# Side-chain swaps in a nanobody against glutamate racemase

The target was bacterial glutamate racemase: MKIAFFDSGIGGLSVLHHAMRVLPNEQFVFYADEDNVPYGVKTREEVMGFVQQAFDFLVGCDVKAIVVACNTATSVAVREMRHRYDIPIIGMEPAAKKALDLDGEHRVLVAATPITVHGKKMQILIDRFDKDHLVDLLPLPRLVEFAEREEFRSEAVRAYLEQELGRFPLADYSALVLGCTHFNYFKDTMREIMPENMHFVDGNEGTVRELMRQLDARHGLENLPQTVDYYYSGRRVEDAAELARIARYMERLDLVYEIH

The starting nanobody, numbered sequentially along the chain rather than by an antibody scheme, was: ELQLVESGGGLVQAGGSLTVSCAASGFPFAANAMGWSRQAPGKERELVAAIGVTGVTKYADTVKGRFTISRDNAKNTLYLQMNSLKPEDTAMYYCAARNFGGNLRFTENNAYWGQGTQVTVSG

Co-folded model of the target and the binder:
Amino acid sequence: MKIAFFDSGIGGLSVLHHAMRVLPNEQFVFYADEDNVPYGVKTREEVMGFVQQAFDFLVGCDVKAIVVACNTATSVAVREMRHRYDIPIIGMEPAAKKALDLDGEHRVLVAATPITVHGKKMQILIDRFDKDHLVDLLPLPRLVEFAEREEFRSEAVRAYLEQELGRFPLADYSALVLGCTHFNYFKDTMREIMPENMHFVDGNEGTVRELMRQLDARHGLENLPQTVDYYYSGRRVEDAAELARIARYMERLDLVYEIH
Amino acid sequence: ELQLVESGGGLVQAGGSLTVSCAASGFPFAANAMGWSRQAPGKERELVAAIGVTGVTKYADTVKGRFTISRDNAKNTLYLQMNSLKPEDTAMYYCAARNFGGNLRFTENNAYWGQGTQVTVSG
């Protein structure tokens, strides 16, 4: 049986990339809802509908677990999907809480999509865990569009990030939280803007660790040749040009993986 | 059907040069990271060089500066140019195709392997 990774677009490849390193003997399905990306600017009702359609497809693919490798879809839909399906459904770990736990004295800047930034789940997390008011929120919706067209290091990307990050006195911050799986592609450009004392925090490791824990508890870990089947909005990706595009994203992730 | 066929191995004197090649078929060659591994008698197989779909390369420390990996996507062929060869380079050289795009990490379970070509460095 296979492990499915779902995202609105190609951002979820960052979570799959980590999973492939720590689960070398598993088989994967990657589903990107490319017809409907970006989710971060959709209504919550639209996102719920898109996630439901993807899950209806994925449960027909002989899967033993589904990872929602999308912070936006996690915040909107994961609870409802867990209610509807009996297999492990893992959402993105809340990286903002992880950042507060690591330091607790310096400010934390949470970069995310507008739907995540303004969501009830984010507000509850801040109210519960940010007693000293150290968390600031930064919507970066344009990064999803840049990532989807493989634009990572252009003057447009740099200018956008300089403008958005420059509104904050970054010397006061210990962490930039990557609250969208698409944002990992930009770690080198962001690193050039961020001061040395400010480090990246994301939910990738915690998400995959929880997947492994739930699979192990159900005796679901296998010892198979590692494979990945790719789908765009329910359509199998078999075209050489599209597979090469996915390969370029994976190589981009290799380049930025060790950037702290 | 996926096939990786290595060629160009042989006997060469220490200090000499040799090019091995790998003809690939049955998969979208341009969409896969490719690599060369080697196995000497009684030793574990080790990655020698890898090349990604964007042309990014990675080399083992023991061959860096002496070996050059390259690919010709129009001919579906992978190359390894080996210069300044040493007796320690004697091994069976294997072509590998990573079937998940872009990733330069090759394992027994995440790659397809050829049958190998023998390189023997004398003297």
């Amino acid at each position: 049986m296979k492990i499915a990774f779902f995202d609105s677009g190609i951002g979820g490849l960052s979570v799959l990339h980590h999973a492939m390193r720590v689960l070398p003997n598993e088989q994967f399905v990657f589903y990107a809802d490319e017809d409907n990306v970006p989710y971060g600017v959709k209504t919550r009702e639209e996102v719920m509908g898109f996630v439901q359609q993807a899950f209806d497809f994925l449960v027909g693919c002989d899967v033993k677990a589904i990872v929602v490798a999308c912070n936006t879809a996690t915040s909107v839909a994961v609870r409802e999907m867990r209610h509807r399906y009996d297999i492990p459904i893992i959402g993105m770990e809340p990286a903002a809480k992880k950042a507060l736990d690591l330091d607790g004295e310096h400010r934390v800047l949470v970069a995310a999509t507008p739907i995540t930034v303004h969501g009830k789940k984010m507000q509850i997390l801040i109210d519960r865990f940010d007693k000293d008011h150290l968390v600031d929120l930064l919507p970066l919706p344009r990064l999803v569009e840049f990532a989807e067209r493989e634009e990572f290091r252009s003057e447009a990307v740099r200018a956008y990030l300089e403008q958005e990050l420059g509104r904050f006195p970054l010397a006061d911050y210990s962490a930039l939280v990557l609250g969208c799986t698409h944002f990992n592609y930009f770690k080198d450009t962001m690193r050039e803007i961020m001061p040395e004392n400010m480090h990246f925090v994301d939910g990738n490791e915690g998400t995959v660790r929880e997947l492994m824990r739930q699979l192990d508890a159900r005796h679901g870990l296998e010892n198979l040749p590692q494979t990945v089947d790719y789908y765009y909005s329910g359509r199998r990706v078999e075209d050489a040009a599209e597979l090469a595009r996915i390969a370029r994203y994976m190589e981009r992730l290799d380049l930025v993986y060790e950037i702290h | 059907e996926l096939q990786l066929v290595e060629s160009g191995g042989g006997l060469v004197q220490a200090g000499g040069s040799l090019t091995v090649s790998c003809a690939a078929s049955g998969f979208p060659f341009a969409a896969n990271a490719m690599g060369w591994s080697r196995q000497a008698p009684g030793k574990e197989r080790e990655l020698v060089a890898a090349i990604g779909v964007t042309g990014v390369t990675k080399y083992a420390d023991t061959v860096k500066g002496r070996f050059t990996i390259s690919r010709d996507n129009a001919k579906n062929t992978l190359y390894l140019q080996m210069n300044s060869l040493k007796p320690e380079d004697t091994a069976m050289y294997y072509c590998a195709a990573r079937n998940f795009g872009g990733n330069l990490r090759f394992t027994e379970n995440n790659a397809y392997w050829g049958q190998g070509t023998q390189v023997t460095v004398s003297g």

Every structure and every effect on binding described here came from computation, not experiment.

## 1. Glycine 52 to serine

The mutant changing glycine 52 to serine was compared with the starting design, the first incumbent, and its predicted binding was judged worse. The binder's Gly52, in the CDR2 loop, had only grazed Glu251 on a target helix. With serine there, the complex could not be modelled reliably, so no new contacts were available to explain the loss. Glycine fits tight spaces and allows unusual backbone angles, and either property may have mattered.

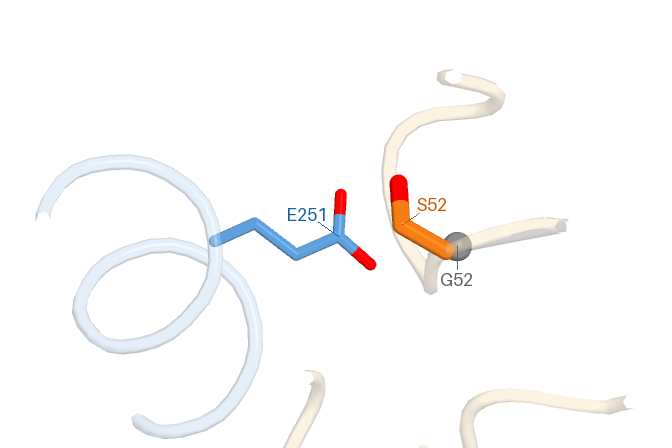
Glycine 52 to serine near target Glu251, with the mutant laid onto the earlier pose, the old residue in gray, the new in orange and the target's in blue. The close-ups each come from a single predicted structure, whose polar contacts are dashed; the discussion ignores those that don't recur across predictions.

## 2. Asparagine 103 to leucine

Against the incumbent, the mutant changing asparagine 103 to leucine won on predicted affinity. In the binder's CDR3 loop, Asn103 had made only glancing contact with target Asp254, whereas Leu103 formed a backbone hydrogen bond to it. Elsewhere, binder Val53 stopped packing against target Glu251. A leucine side chain cannot form hydrogen bonds, so the nonpolar residue may have helped by changing how the loop settled. The swap was carried forward.

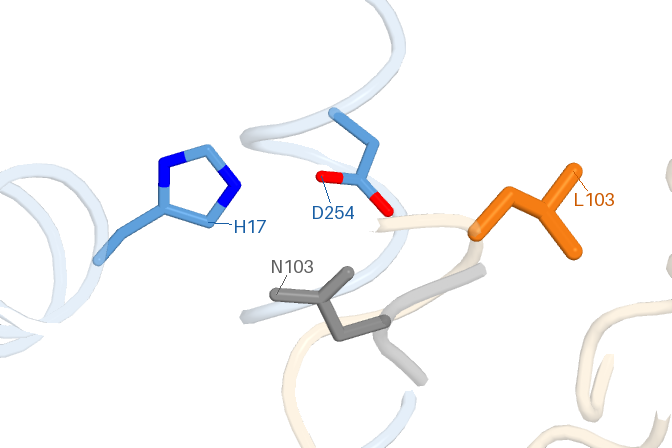
Asparagine 103 to leucine, with target His17 and Asp254.

## 3. Glycine 52 to alanine

Bearing the swap of glycine 52 to alanine, the binder was predicted to bind far less strongly than the incumbent. Glycine's light touch on target Glu251 gave way to a model with no dependable binding arrangement. Alanine adds only a methyl group, which suggested that this part of CDR2 had little room or needed glycine's backbone freedom. Gly52 stayed.

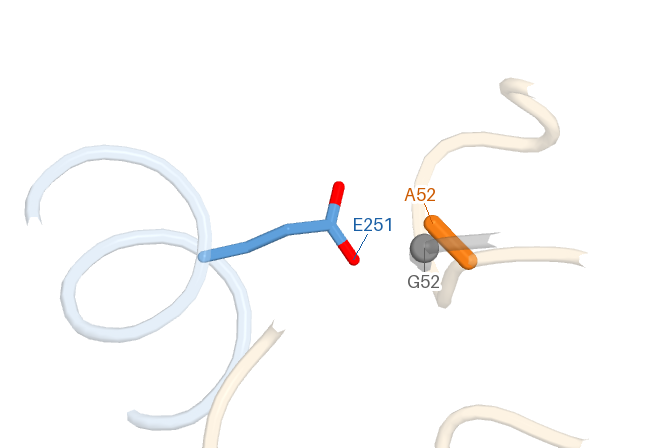
Glycine 52 to alanine, with target Glu251.

## 4. Glycine 101 to arginine

Once the swap of glycine 101 to arginine was introduced, the modelled interaction weakened relative to the incumbent. Gly101 in CDR3 had brushed target Met250 and Asp254, while arginine lay against Leu243 and Ala247 on the target helix. Placing a charged group by these nonpolar residues may have cost more in lost hydration than the packing returned. The swap was dropped.

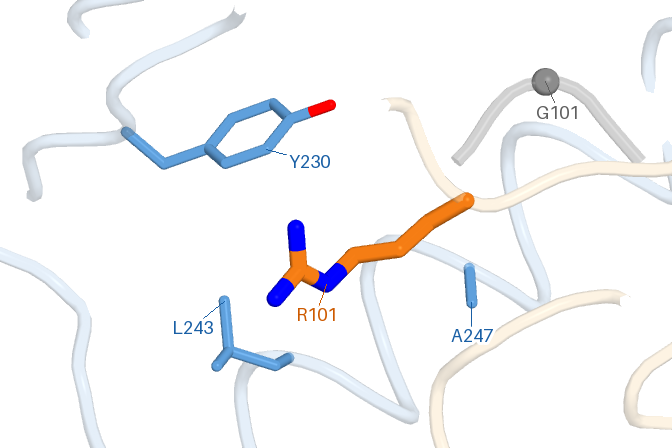
Glycine 101 to arginine, with the old binder laid onto the new pose beside target Tyr230, Leu243 and Ala247.

## 5. Leucine 103 to lysine

The calculations indicated that changing leucine 103 to lysine strongly disfavored complex formation. The incumbent's Leu103 had made a backbone hydrogen bond to target Asp254, but the mutant could not be placed on the target with confidence. Lysine offers the same backbone groups, so its charged side chain was the likely difficulty, although no contacts could confirm this. Leu103 stayed.

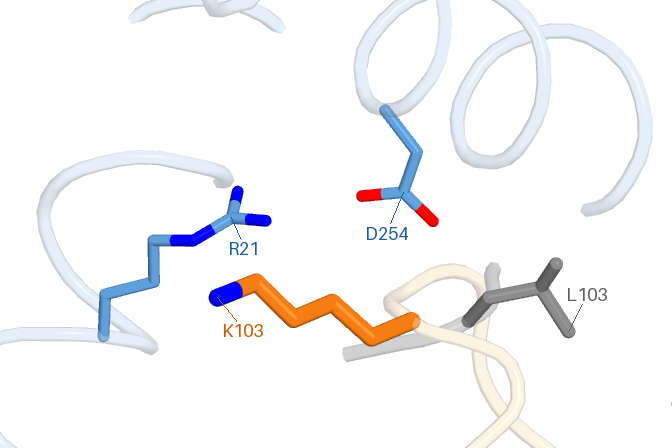
Leucine 103 to lysine, with target Arg21 and Asp254.

## 6. Asparagine 110 to arginine

When the mutant changing asparagine 110 to arginine was set against the incumbent, its computed binding was worse. Asn110 in CDR3 had rested against Gln226 in a target loop. Arginine reached instead to target Pro24, packing against it and hydrogen bonding to its backbone. Meanwhile, binder Asn109 lost its backbone-to-backbone hydrogen bond with target Gln226. The new contacts apparently did not repay the loosened hold on Gln226, and Asn110 was kept.

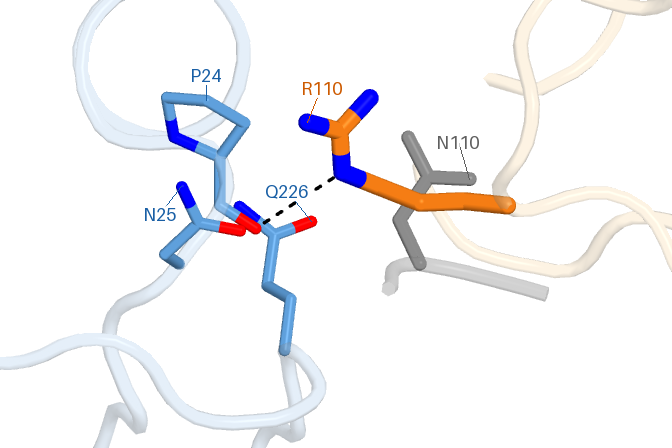
Asparagine 110 to arginine, with target Pro24, Asn25 and Gln226.

## 7. Leucine 103 to phenylalanine

Against the incumbent, the mutant changing leucine 103 to phenylalanine roughly tied on predicted affinity. Phe103 kept the backbone hydrogen bond to target Asp254 and added packing against Glu251, Asp254 and Leu255, while binder Asn110 lost its contact with target Gln226. The position seemed to tolerate a larger nonpolar residue, but a ring lying on a partly acidic surface may have gained little. Leucine was retained.

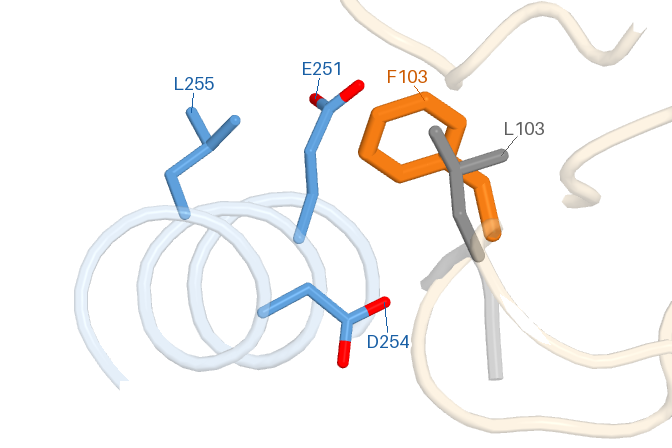
Leucine 103 to phenylalanine, with target Glu251, Asp254 and Leu255.

## 8. Glycine 52 to asparagine

With the swap of glycine 52 to asparagine, the binder was expected to hold the target far less strongly than the incumbent did. Glycine had sat just within reach of target Glu251, and again no trustworthy complex emerged without it. Serine, alanine and asparagine had all lost, which suggested that adding a side chain, polar or not, was itself the problem. Gly52 remained.

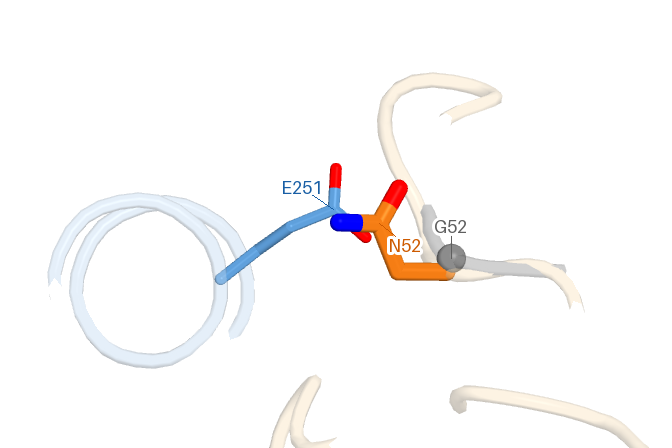
Glycine 52 to asparagine near target Glu251, with the mutant laid onto the earlier pose.

## 9. Threonine 54 to leucine

After the change of threonine 54 to leucine, the predicted interaction was weaker than the incumbent's. Thr54 in CDR2 had packed against target Arg248 and Glu251, and had both a backbone and a side-chain hydrogen bond to Glu251. Leucine preserved the packing and the backbone bond but had no hydroxyl to offer the carboxylate. That missing bond probably explained the loss, and the swap was dropped.

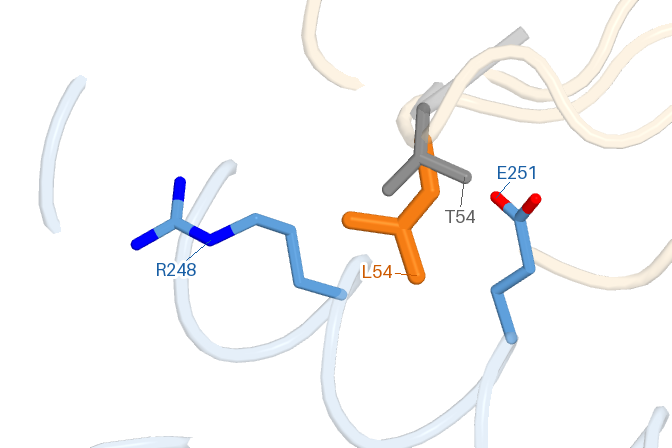
Threonine 54 to leucine, with target Arg248 and Glu251.

## 10. Threonine 54 to isoleucine

According to the calculations, changing threonine 54 to isoleucine disfavored complex formation relative to the incumbent. Ile54 kept the packing against target Arg248 and Glu251 and the backbone bond to Glu251, but lost the side-chain bond. A new backbone hydrogen bond from binder Val56 to Glu251 did not make up the difference. Because isoleucine shares threonine's beta branching, this mutant pointed more firmly to the hydroxyl than to shape. Thr54 stayed.

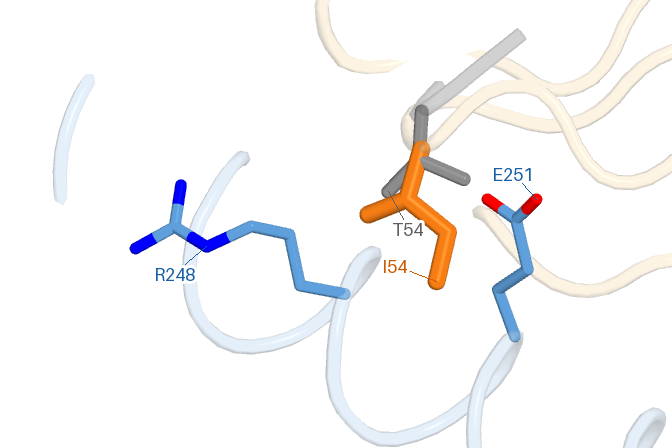
Threonine 54 to isoleucine, with target Arg248 and Glu251.

## 11. Alanine 30 to isoleucine

The mutant changing alanine 30 to isoleucine was weighed against the incumbent, and its predicted binding was judged better. Ala30 in CDR1 had made no lasting contact, whereas isoleucine reached Ala240 and Ala244 on the target helix. Alanines a turn apart leave a shallow nonpolar patch, which the larger side chain plausibly covered. In CDR2, Val53 regained packing against target Glu251 as Thr54 lost it, and binder Asn110 came away from target Gln226. Ile30 joined Leu103 in the incumbent.

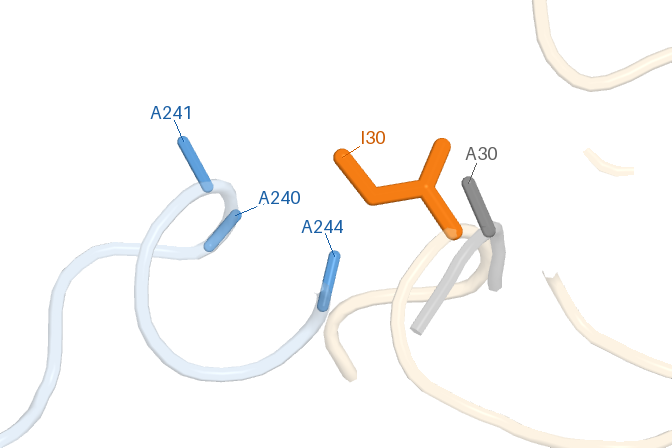
Alanine 30 to isoleucine, with target Ala240, Ala241 and Ala244.

## 12. Arginine 98 to tyrosine

Against the incumbent, the mutant changing arginine 98 to tyrosine came out about level on computed affinity. Arg98 in CDR3 had skimmed target Met20 and Gln226, and tyrosine found no consistent partner. Binder Asn109 lost its hydrogen bonds to target Asn25 and Gln226, while Thr54 recovered its packing against target Glu251. The contacts did not explain why those lost bonds cost so little. Arg98 was retained.

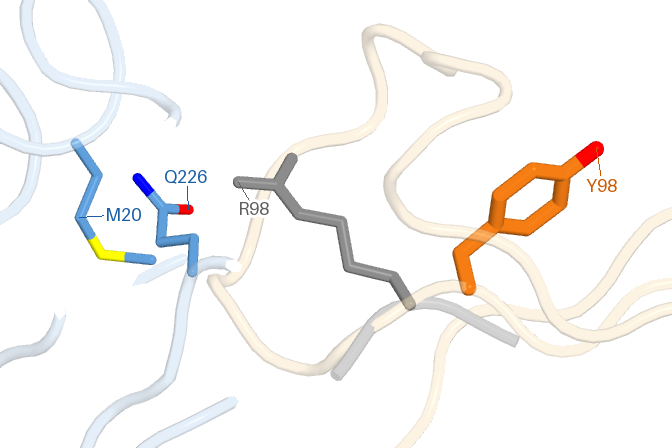
Arginine 98 to tyrosine, with target Met20 and Gln226.

## 13. Glycine 101 to phenylalanine

Carrying the swap of glycine 101 to phenylalanine, the binder was predicted to bind about as strongly as the incumbent. Glycine had lightly touched target Ala247 and Met250, while Phe101 lay against Glu251 and made a backbone hydrogen bond to Asp254. Binder Thr54 and Leu103 gained packing against target Glu251 and Arg21, respectively, but binder Phe100 left target Val228. Since a ring was tolerated, size alone seemed unlikely to explain arginine's earlier loss here. Gly101 stayed.

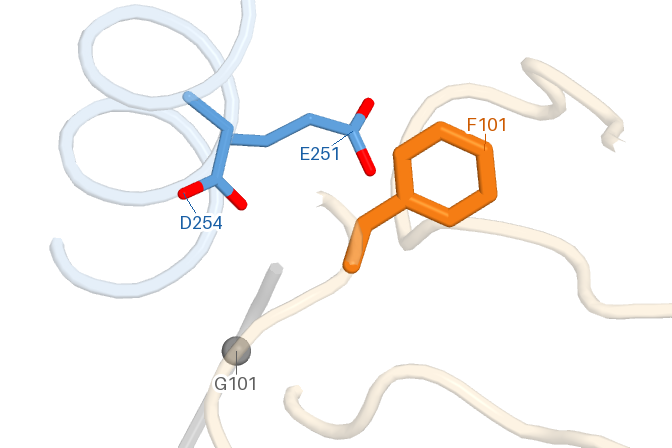
Glycine 101 to phenylalanine, with the old binder laid onto the new pose beside target Glu251 and Asp254.

## 14. Valine 56 to isoleucine

Once the swap of valine 56 to isoleucine was made in the incumbent, the modelled interaction strengthened. Val56 in CDR2 had lacked a stable contact, but isoleucine packed against target Leu255. One extra carbon apparently closed the gap to a nonpolar partner while preserving the branched shape. Ile56 was carried forward with Ile30 and Leu103.

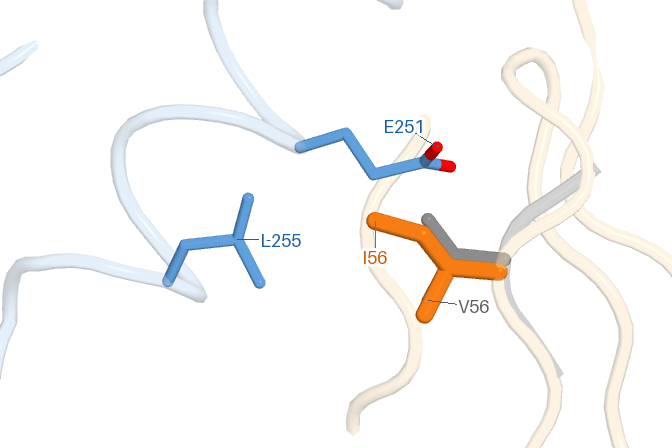
Valine 56 to isoleucine, with target Glu251 and Leu255.

## 15. Asparagine 109 to tyrosine

The calculations indicated that changing asparagine 109 to tyrosine made complex formation less favorable than for the incumbent. Asn109 in CDR3 had hydrogen bonded to target Asn25, rested on Pro225 and paired its backbone with that of Gln226. Tyrosine kept the backbone pairing, but packed against Asn25 and Leu224 and hydrogen bonded to Asn223 instead. The compact amide seemed to fit between these target loops better than the ring, and Asn109 was kept.

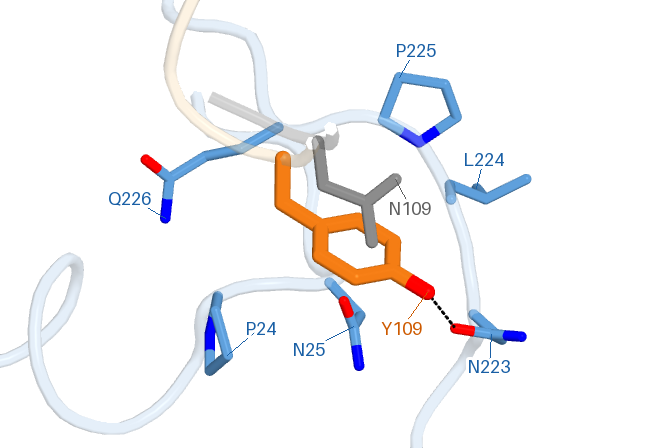
Asparagine 109 to tyrosine, with target Pro24, Asn25 and Asn223 through Gln226.

## 16. Leucine 103 to lysine

The swap of leucine 103 to lysine was assessed against the incumbent that now held Ile30 and Ile56, and predicted binding was far worse. Lys103 kept leucine's backbone hydrogen bond to target Asp254 but brought a positive charge close to target Arg21. The binder shifted: its Leu104 left Arg21, its Asn109 lost contacts with target Asn25 and Pro225, and its Phe100 met target Met250. Charge repulsion was a plausible cause of both lysine results. Leu103 remained.

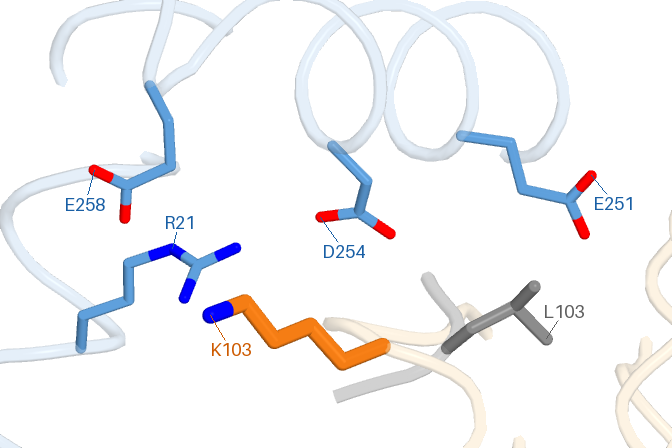
Leucine 103 to lysine, with target Arg21, Glu251, Asp254 and Glu258.

## 17. Phenylalanine 100 to proline

Against the incumbent, the mutant changing phenylalanine 100 to proline won on predicted affinity. Phe100 in CDR3 had packed against target Met20 and Val228. Proline instead lay against Leu243 and made a backbone hydrogen bond to Tyr230 on a target strand.

The rest of the loop adjusted. Binder Leu103 exchanged its bond to target Asp254 for packing against His17, binder Leu104 and Asn109 lost packing against target Arg21 and Pro225, respectively, and binder Arg105 came near the like-charged Arg21. Proline's restricted backbone may have favored a loop shape that outweighed these costs. The swap was kept.

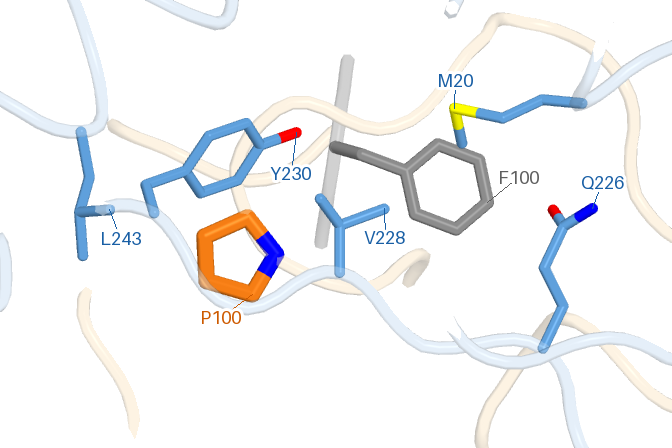
Phenylalanine 100 to proline, with target Met20, Gln226, Val228, Tyr230 and Leu243.

## The resulting design and the target's preferences

The best design overall combined Ile30, Ile56, Pro100 and Leu103. Its predicted binding was far better than that of the start, and its interface was modelled with confidence.

Its sequence was: ELQLVESGGGLVQAGGSLTVSCAASGFPFIANAMGWSRQAPGKERELVAAIGVTGITKYADTVKGRFTISRDNAKNTLYLQMNSLKPEDTAMYYCAARNPGGLLRFTENNAYWGQGTQVTVSG

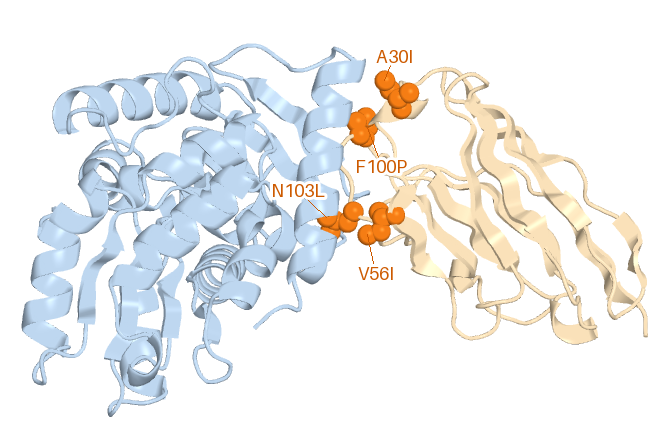
The whole final complex, with the target pale blue, the binder pale orange and the side chains that differ from the start as orange spheres.

Along the target helix, the predictions favored nonpolar binder residues, with Pro28, Ile30 and Ala31 covering target Ala240, Leu243 and Ala244. Further along, binder Val53 lay on target Ala247 and joined Thr54 against Arg248 and Glu251, with a hydroxyl preferred at position 54. Isoleucine was favored over valine at binder position 56, although its partner in the final model was Glu251 rather than Leu255.

In CDR3, the predictions favored proline at position 100, against target Tyr230 and Leu243, and an uncharged, nonpolar residue at 103, where leucine finally rested on target His17, Met20 and Arg21. Polar residues suited the target's loops: binder Arg98, Asn99 and Asn109 hydrogen bonded to Gln226, and Asn109 also to Asn25.

The predictions disfavored every tested replacement of the binder's Gly52, loss of the hydroxyl at 54, lysine at 103, arginine at 101 or 110, and tyrosine at 109. Aromatic rings at 98, 101 and 103 brought no clear predicted gain, even where they added contacts.